# Mutating a minibinder against a nucleotidyltransferase domain protein

The target was a nucleotidyltransferase domain protein from Acididesulfobacillus acetoxydans.

Target sequence: MLAFEAEIADITRQIGERFNPEQVYLFGSCAKGWAHSRSDIDLCIIMPTRDKRVLVRDMLLELNYERDVDIVVYTPEEWSKHSQDPSTFANVIRRTGVKLRG

Starting binder sequence: QDLDEKYNEIEYIFQKRIGRRVRKVIKEVRKEFPGNEKESKAEMKAKIDKIMDEFEKMLDKELKYLKKILQ

Structure prediction before any mutation:
């Protein structure tokens, strides 16, 4: 059971509508069931971009959220390479996260 | 292998730090410009870009240092 399910579903809907990513994973304390009242929602976004930092800026400016949201971005090429490598955070997200879209 | 892991870890930490700082700036600017969302969005973009430039420089320094250690 996911903590803050309605908030996570709403932010995922907004991300899908505005940015159309290939995949979205929930990770961190919410995905592991360790969330508390001040926990952030940690999201991993997989989509093409020429500049991951600009994409994060645009998401944080354009999305509506009350609970703090952390966004980590991988391009599909990075995700394909790193999510298969057990030594990376992308692999941890793939193995332990909750896929929300894609 | 170890170098790739360190790069991913450092970038992950910086993306989280950037995210937290960006949210704080958005909240502060919205308090300063209530009722003028277009002007406040332009100011938020400028402040956020400066924060991202600062962190990009820090990330570049950390990556150069890591390469030097692992040679």
């Amino acid at each position: 059971m996911l903590a803050f399910e309605a908030e996570i579903a709403d932010i995922t809907r907004q991300i899908g509508e505005r940015f159309n990513p290939e995949q979205v994973y929930l990770f961190g304390s919410c995905a592991k069931g360790w969330a508390h009242s001040r926990s952030d929602i940690d999201l991993c976004i997989i989509m093409p971009t020429r500049d991951k930092r600009v994409l994060v800026r645009d998401m944080l400016l354009e999305l509506n959220y009350e609970r703090d949201v952390d966004i980590v971005v991988y391009t599909p090429e990075e995700w394909s390479k790193h999510s298969q490598d057990p030594s990376t955070f992308a692999n941890v997200i793939r193995r332990t996260g909750v896929k929300l879209r894609g | 292998q170890d170098l790739d892991e360190k790069y991913n870890e450092i970038e992950y930490i910086f993306q989280k730090r950037i995210g937290r700082r960006v949210r704080k700036v958005i909240k502060e600017v919205r308090k300063e410009f209530p009722g003028n969302e277009k002007e406040s969005k332009a100011e938020m973009k400028a402040k956020i870009d400066k924060i991202m430039d600062e962190f990009e420089k820090m990330l570049d320094k950390e990556l150069k240092y890591l390469k030097k250690i692992l040679q």

All structures and binding effects here were predicted rather than measured, so experiments might show otherwise.

## Round 1: p.Lys47Ala

The mutation p.Lys47Ala was predicted to be tolerated. Neither side chain made steady target contact from this position in helix 2, and the starting design remained the incumbent, the best so far.

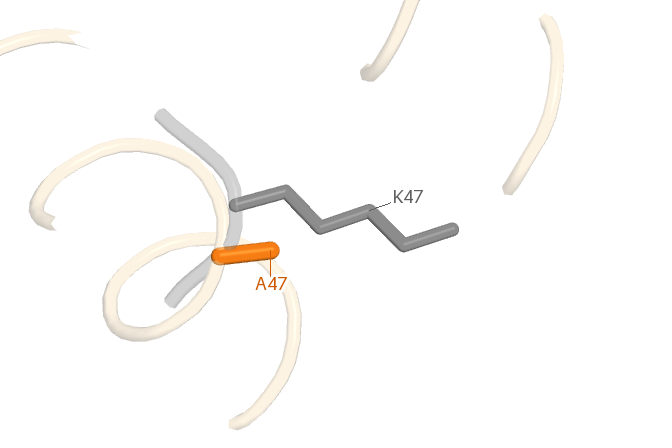
The p.Lys47Ala site, with the old side chain gray and the new orange; target residues, blue elsewhere, are too distant to appear. Here and below, any dashes link polar atoms that lie close in one sampled model; the discussion ignores those that don't recur across predictions.

## Round 2: p.Gln1Met, p.Glu5Gln and p.Arg23Phe

Together, p.Gln1Met, p.Glu5Gln and p.Arg23Phe were expected to reduce affinity and were dropped. Binder Gln1 and Glu5 had only grazed the target, whereas Arg23 in helix 1 had formed salt bridges with target Asp40, Asp68 and Asp70. Phenylalanine plausibly suited that acidic patch poorly, but the mutant could not be placed reliably, and no single mutation could be blamed.

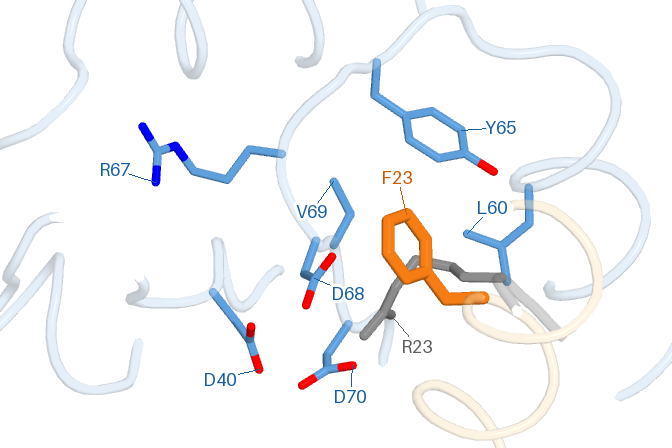
The p.Arg23Phe site beside target Asp40, Asp68, Val69 and Asp70.

## Round 3: p.Tyr12Trp

With p.Tyr12Trp, the modelled interface was about as good as before, and tyrosine stayed. Both rings reached from helix 1 to target Phe27, Val72 and Phe89. The larger one found no new partner, and binder Gln15 lost its hydrogen bond to the target's Val73 backbone.

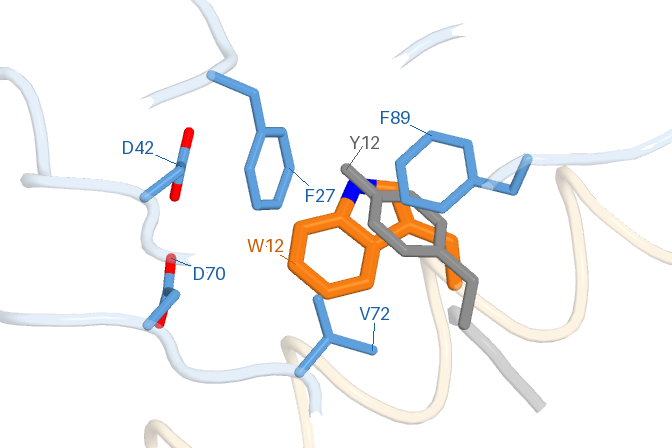
The p.Tyr12Trp site with target Phe27, Val72 and Phe89.

## Round 4: p.Gln1Leu

Predicted affinity hardly moved with p.Gln1Leu, which was not kept. The terminal glutamine had brushed target Asp85 and Ser87, while leucine found no lasting partner. Packing shifted elsewhere without net benefit.

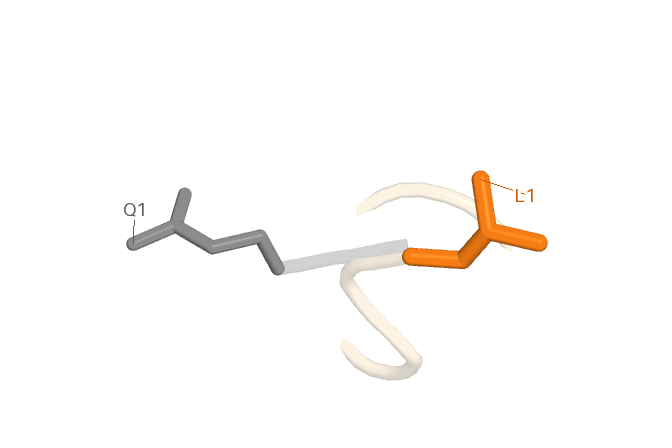
The p.Gln1Leu site, old binder overlaid on the new pose, with no target residue near enough to draw.

## Round 5: p.Arg20Asn

The helix 1 mutation p.Arg20Asn was predicted to be tolerated, leaving the incumbent in place. A salt bridge to target Asp40 gave way to a glancing contact with Asp70. A new bridge between binder Asp60 and target Arg53 may have compensated.

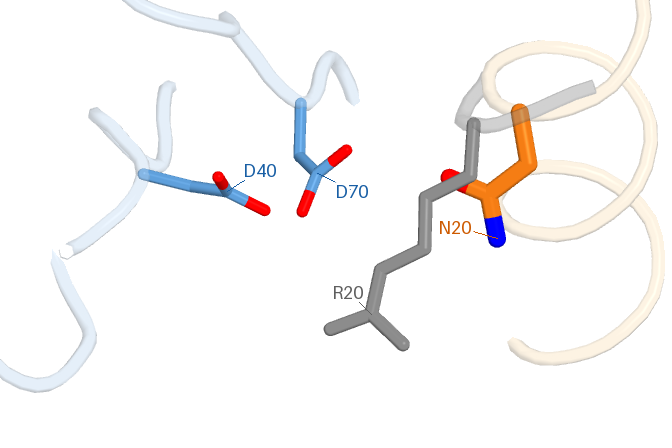
The p.Arg20Asn site near target Asp40 and Asp70.

## Round 6: p.Glu5Asp

The modelled interaction held steady with p.Glu5Asp, which was set aside. Glutamate, early in helix 1, had skimmed target Ser87. The shorter aspartate hydrogen-bonded to it but lay near target Asp85, so charge repulsion may have cancelled the gain.

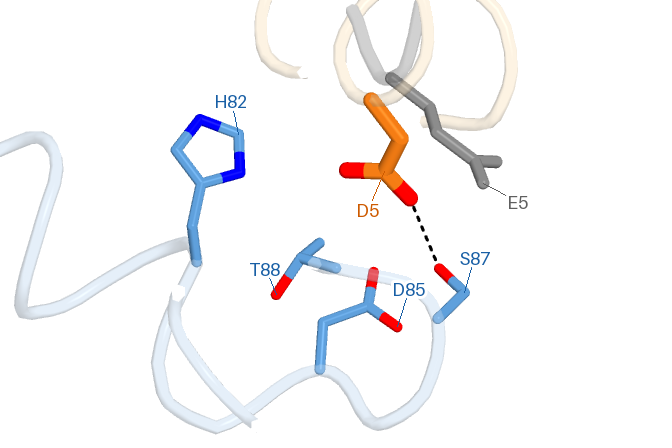
The p.Glu5Asp site with target Asp85 and Ser87, old binder overlaid on the new pose.

## Round 7: p.Glu5Thr

The mutation p.Glu5Thr was expected to enhance affinity greatly and gave a new incumbent. Threonine lay lightly against target Lys81, His82, Asp85, Ser87 and Thr88. Elsewhere, binder Gln1 gained a hydrogen bond to target Ser87, and binder Glu9 and Ile18 settled against target Thr88 and Arg53, respectively, although binder Tyr12 and Lys16 lost some packing. Being small and, unlike aspartate, neutral, threonine probably let the helix seat better beside the target's Asp85.

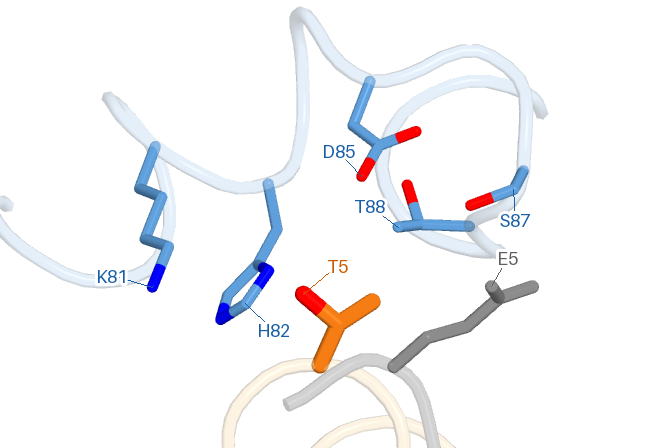
The p.Glu5Thr site among target Lys81, His82, Asp85, Ser87 and Thr88, old binder overlaid on the new pose.

## Round 8: p.Lys16Arg

Introducing p.Lys16Arg left predicted affinity similar, and lysine was retained. Arginine preserved the salt bridges from helix 1 to target Asp42 and Asp70. Its extra packing against target Phe27 and Asp70 brought no evident advantage.

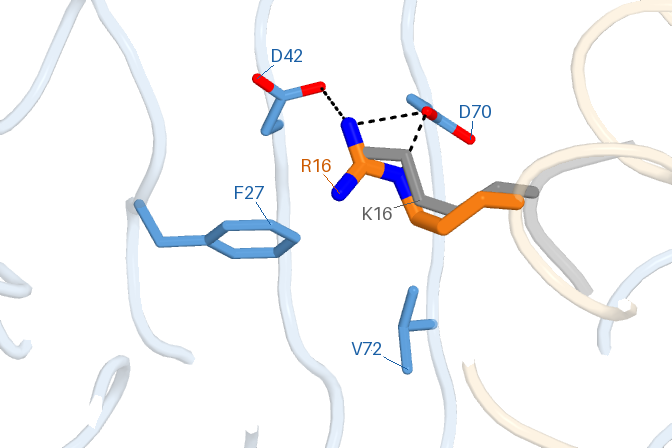
The p.Lys16Arg site with target Phe27, Asp42, Asp70 and Val72.

## Round 9: p.Glu9Arg, p.Ile18Ala and p.Lys45Asn

With p.Glu9Arg, p.Ile18Ala and p.Lys45Asn, the modelled interface deteriorated sharply, and the set was discarded. Binder Glu9 had rested on target Thr88 and hydrogen-bonded to the Phe89 backbone; arginine bonded to the Ser87 backbone instead. Binder Ala18 lost isoleucine's contact with target Arg53. In helix 2, Asn45 removed a positive charge near target Arg57, which should have been harmless. The helix 1 losses therefore seemed likelier causes, though neither was tested alone.

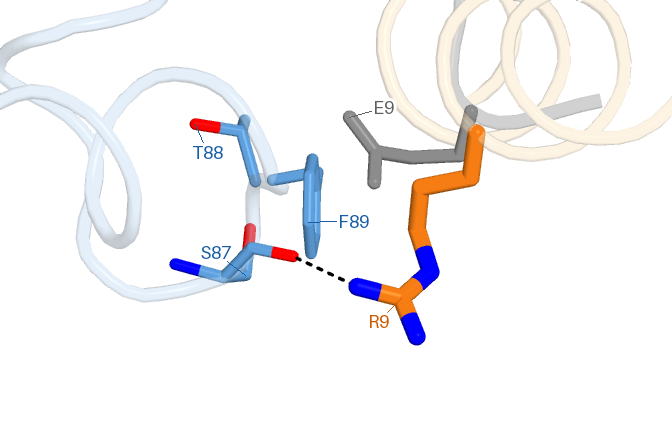
The p.Glu9Arg site beside target Ser87, Thr88 and Phe89.

## Round 10: p.Asp4Lys

The charge reversal p.Asp4Lys was predicted to be severely damaging and was rejected. This helix 1 position switched its salt bridge from target Lys81 to Asp85, while binder Gln1 and Glu9 lost their hold on the target loop from Ser87 to Phe89. The new pairing may have drawn the helix out of position.

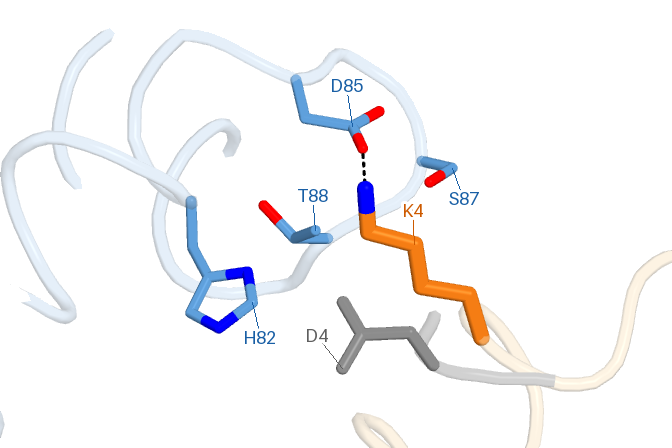
The p.Asp4Lys site with target His82, Asp85, Ser87 and Thr88, old binder overlaid on the new pose.

## Round 11: p.Ile18Tyr

After p.Ile18Tyr, the modelled interaction got much stronger, and this design became the incumbent. Isoleucine, midway along helix 1, had leaned on target Arg53. Tyrosine kept that contact, reached target Val56 and hydrogen-bonded to the Arg53 backbone. A broad ring with a polar tip apparently suited this target helix.

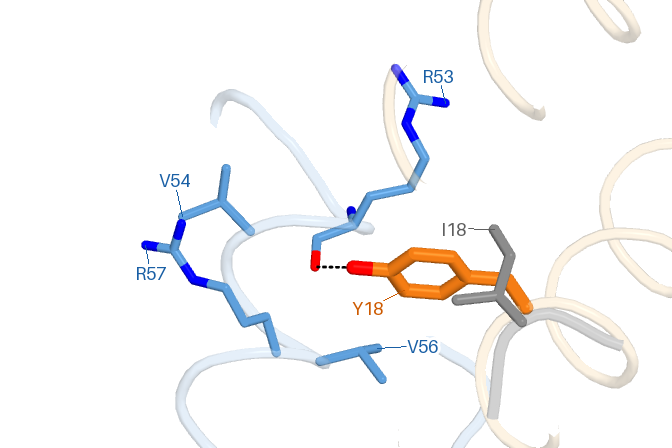
The p.Ile18Tyr site against target Arg53, Val54, Val56 and Arg57.

## Round 12: p.Gln1Asn, p.Gln15Glu and p.Tyr18Val

Combining p.Gln1Asn, p.Gln15Glu and p.Tyr18Val was expected to reduce affinity greatly, so the incumbent stood. Binder Asn1 lost the hydrogen bond to target Ser87, and Val18 kept none of tyrosine's contacts. Binder Gln15 had lain along target Val72 and Val73, bonding to the latter's backbone. Glutamate, which lacks the amide's hydrogen-bond donor, paired with target Arg53 instead. The individual costs could not be separated here.

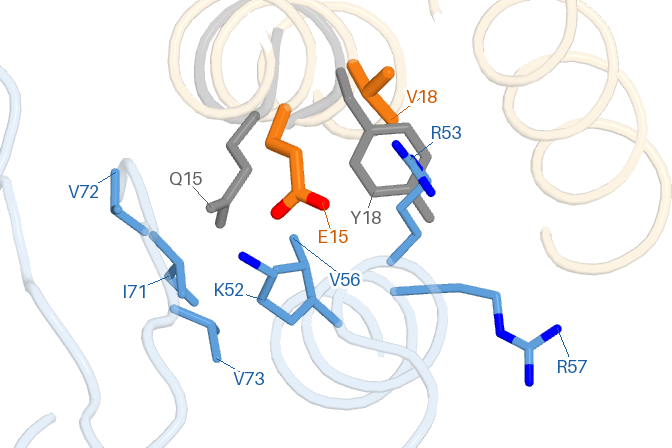
The p.Gln15Glu and p.Tyr18Val sites with target Arg53, Val56, Val72 and Val73.

## Round 13: p.Gln1Asn

Alone, p.Gln1Asn was predicted to be tolerated, though it was not adopted. The bond to target Ser87 vanished again, as did a salt bridge between binder Asp2 and target Lys81. This pointed to binder position 15, 18 or both as the source of the previous round's decline.

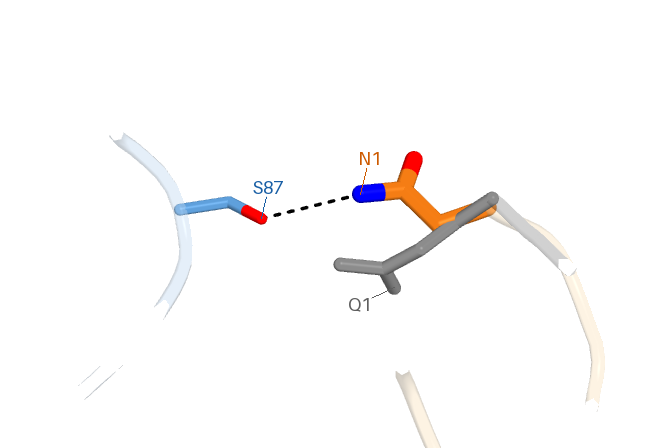
The p.Gln1Asn site near target Ser87.

## Round 14: p.Tyr12Phe

Removing a hydroxyl through p.Tyr12Phe made little difference to expected affinity, and the incumbent remained. Phenylalanine still touched target Val72 and Phe89 and added Phe27 and Ile93. As with tryptophan, this hydrophobic patch seemed indifferent to which aromatic ring covered it.

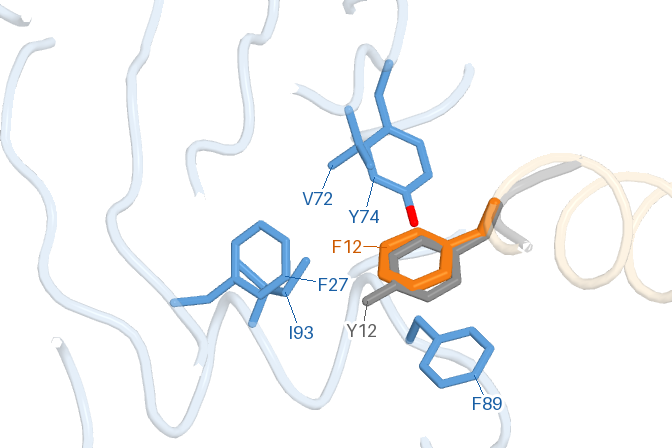
The p.Tyr12Phe site among target Phe27, Val72, Phe89 and Ile93.

## Round 15: p.Asp4His

With p.Asp4His, the modelled interface neither improved nor deteriorated appreciably, so aspartate stayed. Histidine gave up the salt bridge to target Lys81 and only grazed Lys81 and His82. The bridge thus appeared dispensable, suggesting that lysine's penalty had come from something it introduced.

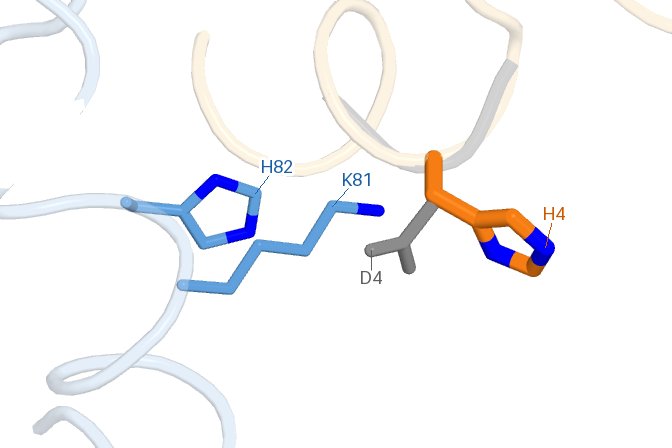
The p.Asp4His site beside target Lys81 and His82.

## Round 16: p.Arg23Lys

The mutation p.Arg23Lys was predicted to be neutral and was not carried forward. Lysine lost the bridges to target Asp40 and Asp68 but kept the Asp70 bridge, the Leu60 contact and the hydrogen bond to the Val69 backbone. A positive side chain with these partners apparently sufficed.

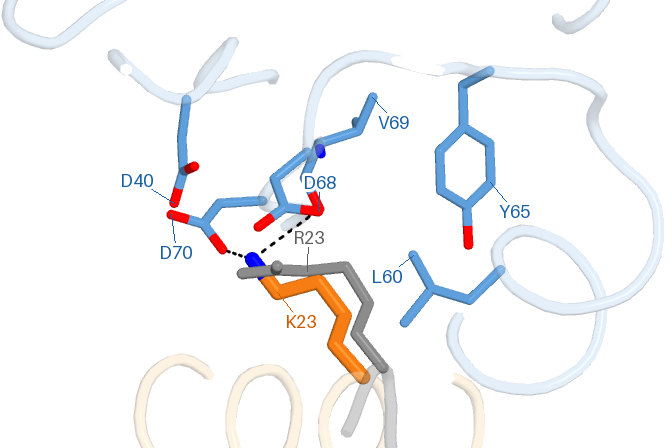
The p.Arg23Lys site with target Asp40, Leu60, Asp68, Val69 and Asp70.

## Round 17: p.Glu9Asn, p.Lys16Met and p.Asp49Ala

Jointly, p.Glu9Asn, p.Lys16Met and p.Asp49Ala were predicted to be advantageous and entered the incumbent. Binder Asn9 kept glutamate's contacts, adding a hydrogen bond to the target's Ser87 backbone and packing against Phe89. Binder Lys16 had by now made only faint contacts, whereas methionine rested on target Asp70 and Val72. In helix 2, Ala49 surrendered a salt bridge to target Arg57. Binder Thr5 also gained a hydrogen bond to target Asp85. A closer fit along helix 1 may explain the gain, but no mutation could be credited individually.

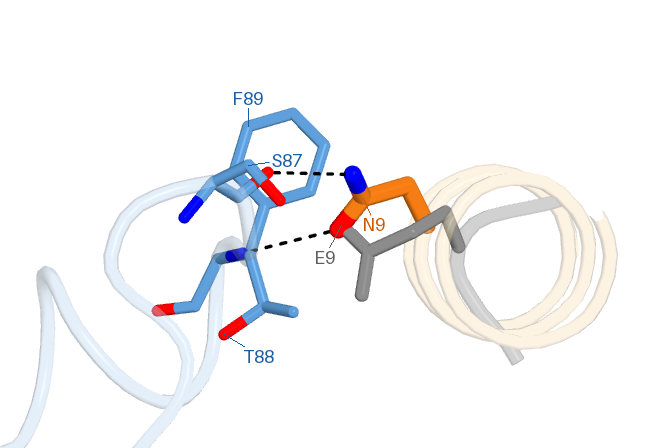
The p.Glu9Asn site beside target Ser87, Thr88 and Phe89.

## The resulting design

The best design carried p.Glu5Thr, p.Glu9Asn, p.Lys16Met, p.Ile18Tyr and p.Asp49Ala. Its interface was modelled with confidence, and its predicted interaction was much stronger than the starting design's.

Final binder sequence: QDLDTKYNNIEYIFQMRYGRRVRKVIKEVRKEFPGNEKESKAEMKAKIAKIMDEFEKMLDKELKYLKKILQ

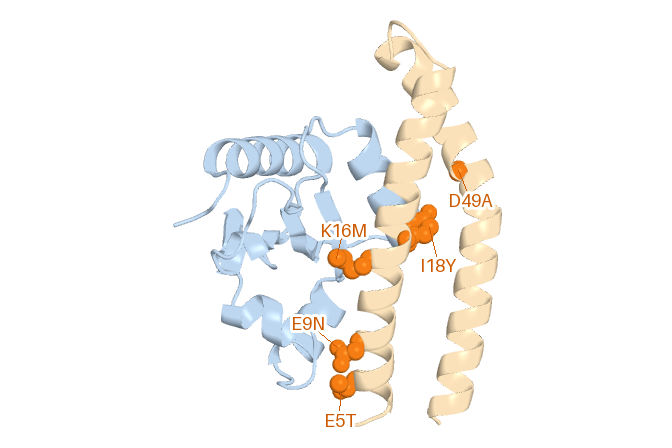
The final complex, with the target pale blue, the binder pale orange and the mutated side chains as orange spheres.

## What the predictions favored

Binder helix 1 carried most of the interface. The clearest gains came from small, neutral threonine at position 5, near target Asp85, and tyrosine at 18, which finally lay against target Arg53 and Arg57. Asparagine at 9 and methionine at 16 were favored as a set with alanine at 49.

Binder position 12 accepted every aromatic residue tried against target Val72 and Phe89, and position 23 accepted arginine or lysine beside target Asp70. Binder Gln15, bonded to the target's Val73 backbone, seemed worth preserving, although it was never changed alone.

The predictions argued against lysine at binder position 4 and preferred threonine to either acid at 5. Less certainly, because they were tested only in combinations, they discouraged arginine at 9, glutamate at 15, small side chains at 18 and phenylalanine at 23.